Editing a nanobody against a Rhodococcus DUF6508 domain-containing protein

The target is a DUF6508 domain-containing protein from Rhodococcus: MGTELDDAPFIEAIDAMTPRDWEELRSLVSNLDSYSSSCARDDTAAAEASADLSVVGWAWDFLHDRGLIVPFDWPSWEGKAVLELSDPRPIGHASAADCLRYLTVSVRADRYVVGAFESYVEDGLMGSLLRRLLETTGNAS

The starting nanobody, numbered sequentially like the target: QVQLQESGGGLVQAGGSLRLSCAVSGIRFFVRNVYWYRQAPGKQRELVAIILLLIAPKYADSAKGRFTISRDNTKNTVYLQMDNLKPEDTAVYYCNAIWQFRSYWGQGTQVTVSS

Modelled complex:
Amino acid sequence: MGTELDDAPFIEAIDAMTPRDWEELRSLVSNLDSYSSSCARDDTAAAEASADLSVVGWAWDFLHDRGLIVPFDWPSWEGKAVLELSDPRPIGHASAADCLRYLTVSVRADRYVVGAFESYVEDGLMGSLLRRLLETTGNAS
Amino acid sequence: QVQLQESGGGLVQAGGSLRLSCAVSGIRFFVRNVYWYRQAPGKQRELVAIILLLIAPKYADSAKGRFTISRDNTKNTVYLQMDNLKPEDTAVYYCNAIWQFRSYWGQGTQVTVSS
Repeated sequence: MGTELDDAPFIEAIDAMTPRDWEELRSLVSNLDSYSSSCARDDTAAAEASADLSVVGWAWDFLHDRGLIVPFDWPSWEGKAVLELSDPRPIGHASAADCLRYLTVSVRADRYVVGAFESYVEDGLMGSLLRRLLETTGNAS
Repeated sequence: QVQLQESGGGLVQAGGSLRLSCAVSGIRFFVRNVYWYRQAPGKQRELVAIILLLIAPKYADSAKGRFTISRDNTKNTVYLQMDNLKPEDTAVYYCNAIWQFRSYWGQGTQVTVSS
């Protein structure tokens, strides 16, 4: 029997979010989507993406300041493999607690691979995770 | 736009070594997941090796023990070190990356292993 996951601290973090926090998250997701789209464009997008690097910092600060990075034994958690997927479909089935687990891993991965968090933002995976969180909590609109 | 460029192919004698490179351009940071495939004349394209970010690399049975995949994220380049090459390794080698849930392929590099 493997280690059972405890959702309680993740649900507590979600429950602590205020309506204003959810409104800010919706705005952040929109800006993350714009940033990711600009990164897909040609060489002129590199200059615009440089001007948009503040959204990466905003995402980082939001996750930390709102308590959405919740400590757990992520190195042993096999669920982290979802972040290695080239297919977004498993994200579409994630619970709210799992969304926070993925977000926590994405932040913690930066301790091991410089630039990991930025790569999740640029790739569009961060936007997908945050959008799923909005959906699972009834805060998408 | 994301572009992949393979290099390092060529003609080598059996038992020799080659190092292939897959240089990724058109993105600011780096691509996390990169795949090496190969295709010999008259055969279907087959997976050779996979490099991931948080999980150890994976290899096809035909490559295990002889090929090593690695990366240098500061250069956004992935390498395939191929040792103890055999005539059966003769193929066009392609790198493939997934970015923003879209698949990108290089042009391929020819590897020819002579007896």

All structures and binding effects here are computed predictions, and none is an experimental measurement.

1. Good or bad for binding: R32H, Y35L and Q100Y on the starting nanobody, our first template? Bad, by prediction, so the edits are dropped. H32 hydrogen-bonds to target S119 and D123 but lacks arginine's salt bridge to D123. Y100 lies against target S36, S37 and A40, giving up glutamine's hydrogen bonds to the S36 and E122 backbones, while L35 makes no lasting contact. The lost polar links may explain the decline, though no single edit can be blamed.

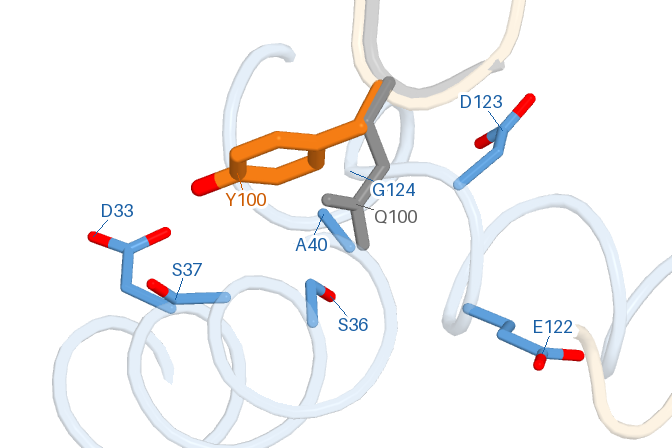
Q100Y near target S36, S37, A40, E122 and D123, with the old side chain gray, the new one orange and target residues blue. The close-ups each come from a single predicted structure, whose polar contacts are dashed; the text goes by what most predictions agree on, which may be fewer bonds.

2. So if I introduce L53V, W99K and Q100K, does binding go down? Yes, predicted binding drops sharply. In the template, binder L53 touches target V113, while W99 and Q100 sit by target E122 and D123. Lysines might seem suited to those acids, but the mutant cannot be placed reliably, so its contacts are unknown.

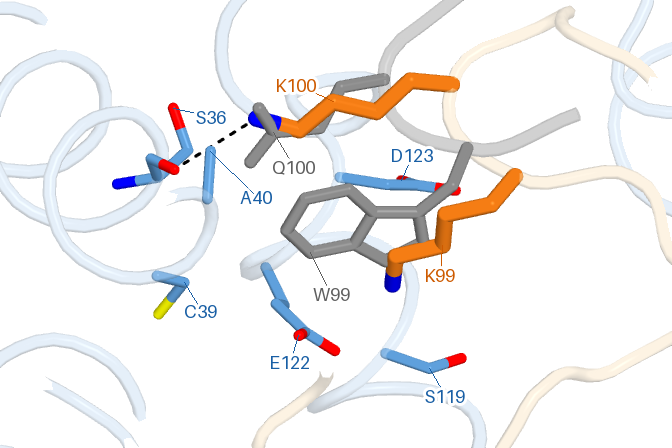
Q100K and W99K near target S36, C39, A40, E122 and D123.

3. Rank F29Y, L54I and I55N against the template: which binds more strongly? The template is predicted to. Y29 keeps phenylalanine's contacts, and I54 still meets target E84 and A109. N55 exchanges packing against target A81 and E84 for hydrogen bonds to E84, and binder R32 loses hold of target S119. The new bonds may not repay these losses.

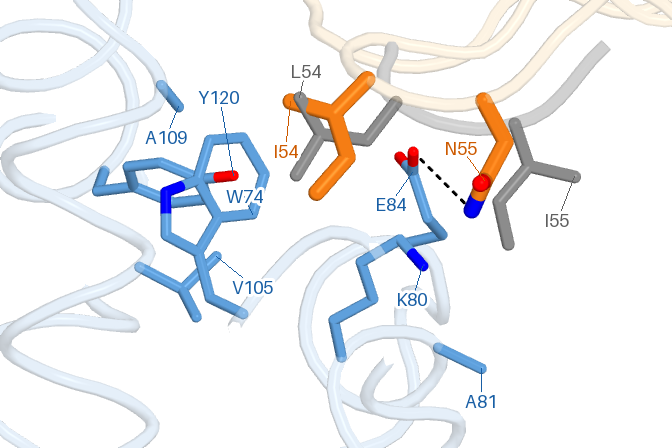
L54I and I55N beside target K80, A81, E84 and A109.

4. Relative to the template, would I27E, F30L and L54F be expected to raise or lower binding? Lower it, most likely by a lot. Originally, I27 grazes target E122, F30 rests on G115 and S119, and L54 meets E84 and A109. No dependable complex emerges for the mutant, so charge repulsion at 27 and crowding at 54 remain guesses.

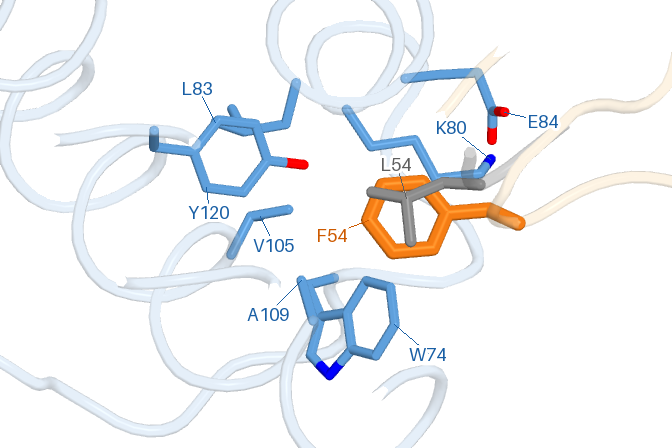
L54F among target W74, K80, E84, V105 and A109.

5. How would R28L change the binder's engagement with the target? It leaves predicted engagement about the same, and the template stays. The side chain moves from target S50 and L53 to E48 and E122, while its backbone hydrogen bond to E122 persists. That bond needs no particular side chain, which may explain the tolerance.

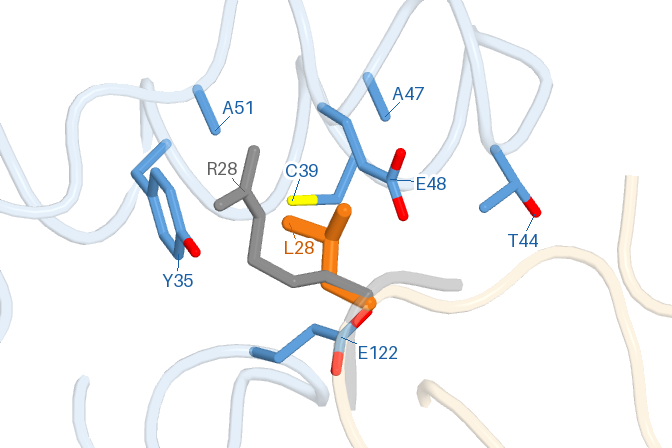
R28L near target E48, A51 and E122.

6. Good or bad for binding: L54R? Very bad, by prediction, with no trustworthy placement of the mutant. Leucine fits against target A109 and E84, and its backbone hydrogen-bonds to E84. Despite the nearby acid, this spot seems to prefer a compact nonpolar side chain to a long charged one.

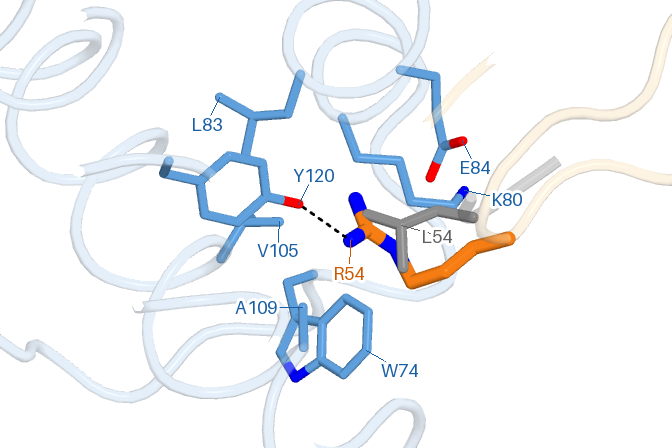
L54R among target W74, K80, E84, V105 and A109.

7. So if I introduce I27N, F29M and Y35W, does binding go down? No, it is predicted to go up, and this mutant becomes the template. M29 keeps the contacts with target E118 and E122 and adds G115 and S119, perhaps because a flexible chain follows the surface better than a ring. N27 only brushes target E122, as W35 does L85. Binder N33 also gains a hydrogen bond to target S86. The three edits share the credit.

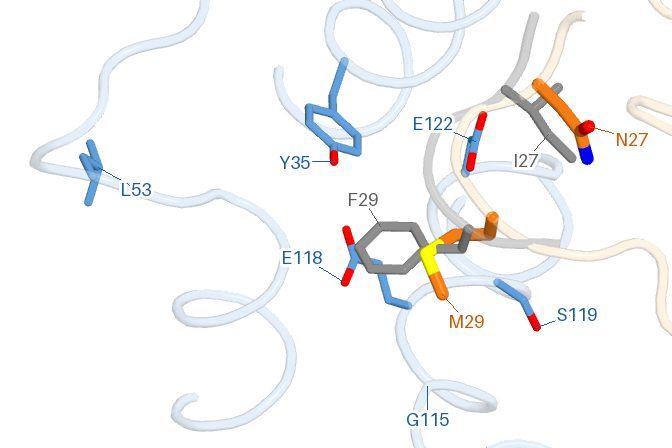
F29M and I27N beside target G115, E118, S119 and E122.

8. Rank L54N against the new template: which binds more strongly? The template, by a wide predicted margin. Asparagine is close to leucine in size but polar, and the mutant finds no convincing position. This suggests that the nonpolar contact around target A109 matters, and that matching size is not enough.

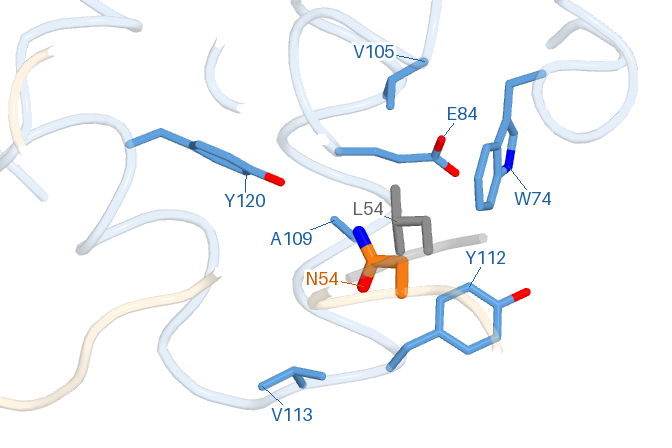
L54N among target W74, E84, V105, A109 and V113.

9. Relative to the template, would R32F be expected to raise or lower binding? Lower it, most likely steeply. Phenylalanine still lies against target S119 and Y120 and adds A116, but it cannot reproduce arginine's hydrogen bonds to S86 and S119 or its salt bridge with D123. Packing alone appears insufficient here.

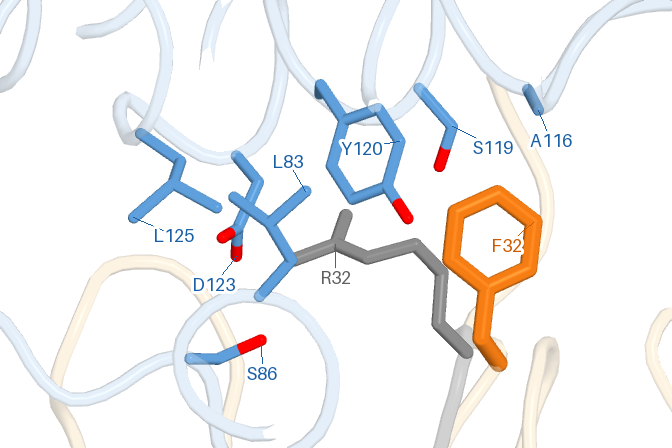
R32F near target S86, A116, S119, Y120 and D123.

10. How would I98L change the binder's engagement with the target? It strengthens predicted engagement and joins the template. Isoleucine touches target S86, whereas leucine reaches L85 too. Binder R32, I55 and Q100 gain hydrogen bonds to target L83, E84 and S86 respectively, although R32 and N33 lose theirs to S86. Moving the side chain's branch outward may let the loops settle better along this stretch.

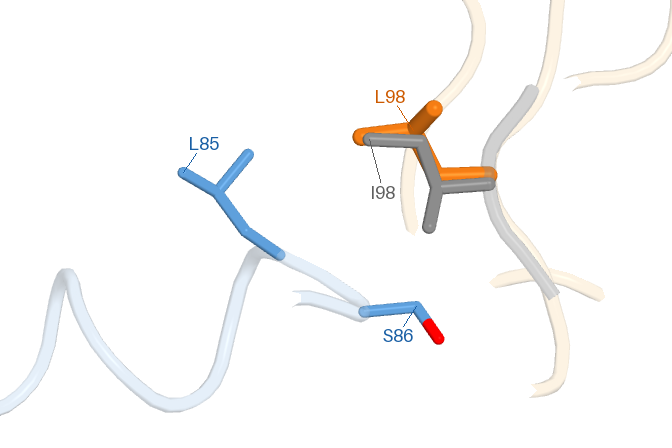
I98L beside target L85 and S86.

11. Good or bad for binding: N33Y, L52D and F101H? Very bad, in the prediction. In the template, N33 and L52 contact target E84, and F101 spans target S86 to P88, G124 and L125. D52 could repel E84, and histidine is more polar than phenylalanine, but without a reliable mutant complex the cause stays open.

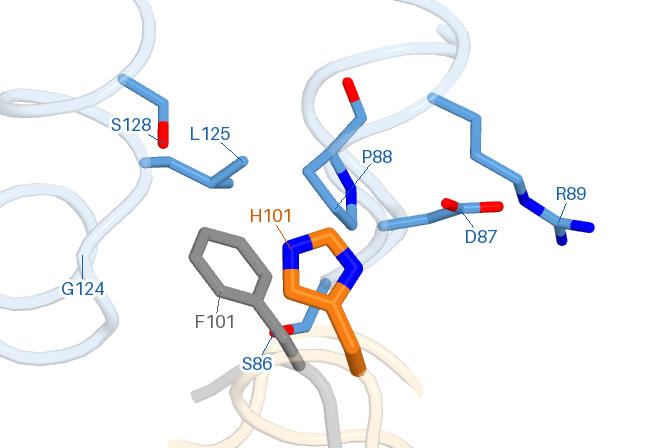
F101H, overlaid on the template's pose, near target S86, D87, P88, G124 and L125.

12. So if I introduce N27M, L52Y and W99F, does binding go down? Yes, it is predicted to drop. M27 now rests on target E122, Y52 stays on E84, and F99 trades S119 for A40. The cost may be indirect: binder I55 loses its contact with target A81 and its bond to E84, and Q100 loses its bond to target S86.

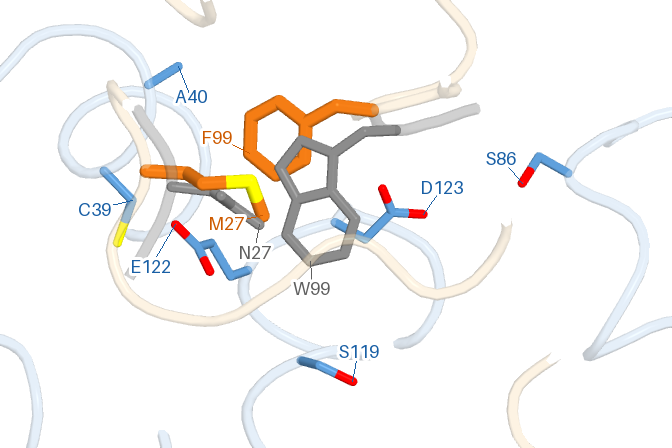
W99F and N27M near target A40, S119, E122 and D123.

13. Rank W99N against the template: which binds more strongly? The template is predicted to be far stronger. Tryptophan covers target S119, E122 and D123, while asparagine reaches only D123. Binder R28 also loses its backbone bond to target E122, and M29 slips off G115 and E118. The broad ring in CDR3 may therefore help seat CDR1 as well.

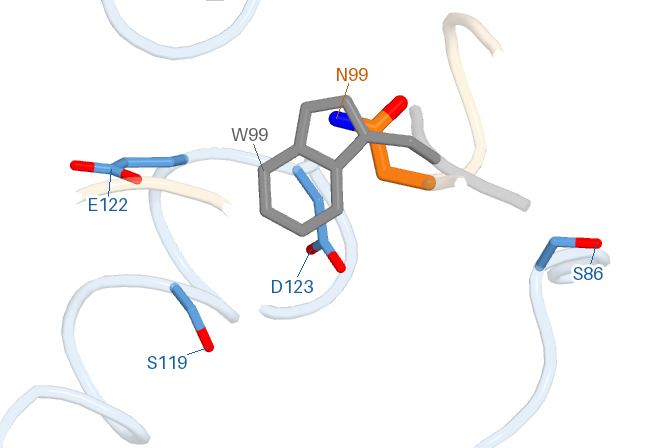
W99N beside target S86, S119, E122 and D123.

14. Relative to the template, would M29F, I55G and A56F be expected to raise or lower binding? Lower it greatly, most likely, and the mutant's placement is uncertain. Glycine removes the side chain that rests on target A81 and E84, while F56 adds bulk where alanine has no steady contact. Since the starting nanobody accommodates F29, the two CDR2 edits are the likelier causes.

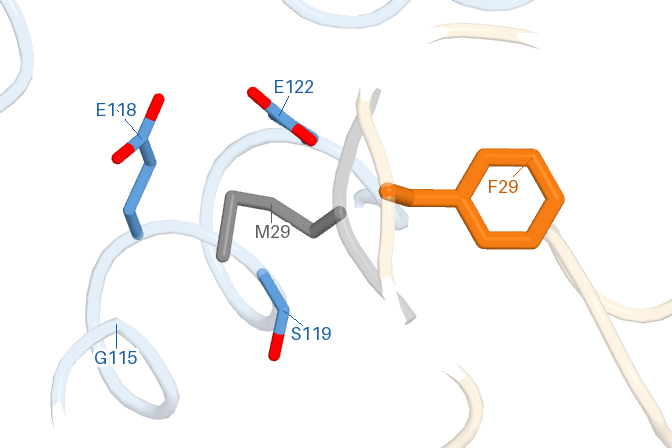
M29F beside target G115, E118, S119 and E122.

15. How would L52H, L53I and F101D change the binder's engagement with the target? They weaken predicted engagement severely, leaving no credible arrangement to inspect. In the template, binder L52 touches target E84 and binder L53 touches V113. D101 would replace a ring lying on target P88 and L125 with a negative charge near D87, a plausible penalty that is not tested alone.

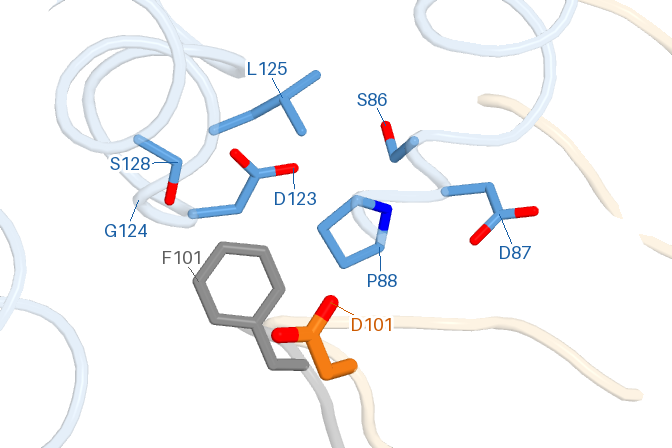
F101D near target D87, P88, D123 and L125.

16. Good or bad for binding: M29F, F30N and L98I? Very bad, as modelled. F29 lacks methionine's contacts with target G115 and E122, and I98 no longer reaches L85. Where F30 sits firmly on target V113 and G115, N30 only skims V113 and S119. Undoing two adopted edits while removing a ring seems to thin the packing in several places.

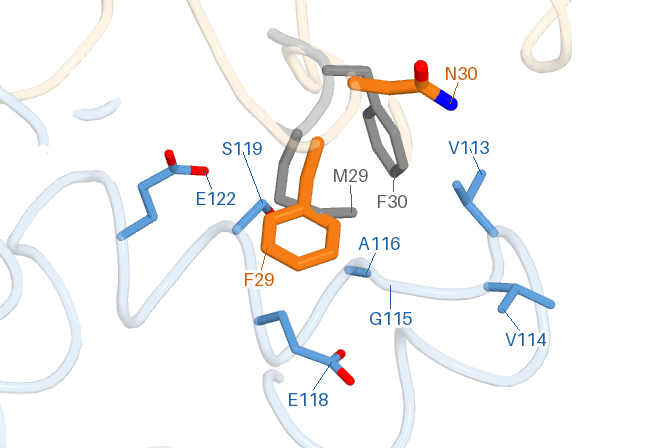
M29F and F30N near target V113, G115, E118, S119 and E122.

17. So if I introduce I55R, does binding go down? Yes, predicted binding falls a long way, and no clear binding geometry remains. Isoleucine lies on target A81 and E84, with a backbone bond to E84. Arginine could in principle pair with that glutamate, but this helix surface, which also carries K80, appears to favor nonpolar packing.

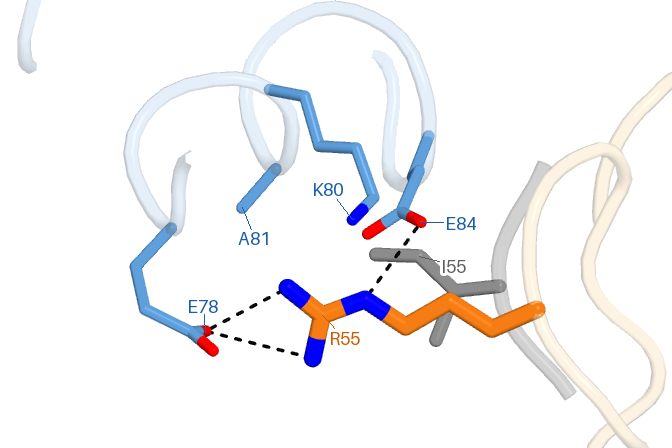
I55R beside target E78, K80, A81 and E84.

18. Rank R28K, R32K and L54Y against the template: which binds more strongly? The template, by a large predicted margin. Its R28 and R32 form salt bridges with target E118 and D123, and R32 also bonds to L83 and S119. Lysine keeps the charge but offers fewer hydrogen bonds, and tyrosine may crowd target A109. The mutant's structure is too uncertain to confirm either idea.

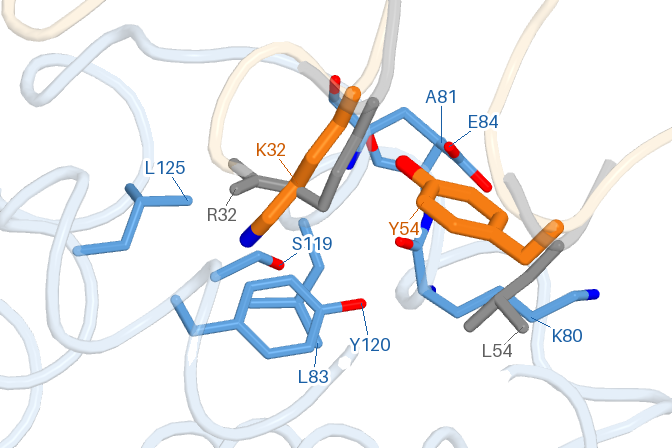
L54Y and R32K, overlaid on the template's pose, near target L83, E84, S119 and Y120.

The best design carries I27N, F29M, Y35W and I98L, has a confidently modelled interface, and is predicted to bind far better than the start: QVQLQESGGGLVQAGGSLRLSCAVSGNRMFVRNVWWYRQAPGKQRELVAIILLLIAPKYADSAKGRFTISRDNTKNTVYLQMDNLKPEDTAVYYCNALWQFRSYWGQGTQVTVSS

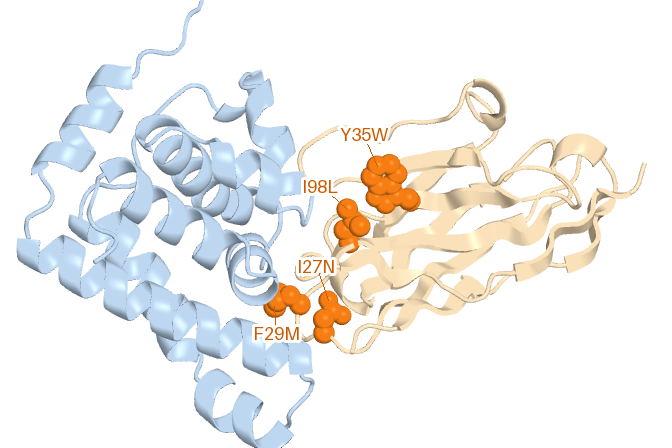
The final complex, with the target pale blue, the binder pale orange and the side chains changed from the start as orange spheres.

The predictions favor a binder that grips two target stretches, A81 to P88 and V113 to L125. In CDR1, they favor arginine at 32 for bonding to target S119 and D123. Methionine at 29 and phenylalanine at 30 supply neighboring packing, though their support comes only from combined edits. Position 28 tolerates leucine as well as arginine.

In CDR2, they favor leucine at 54 and isoleucine at 55, lying on target A109 and A81 while the binder's backbone bonds to E84. In CDR3, they favor leucine at 98 against target L85 and S86, and tryptophan at 99 across S119, E122 and D123. The binder's hydrogen-bonding Q100 and aromatic F101 also look worth keeping, although neither is tested alone.

They disfavor arginine at 54 or 55, asparagine at 54 or 99, and a nonpolar ring at 32. Although this site is rich in acids, every mutant that replaces a nonpolar contact with a positive charge is predicted to bind much more weakly.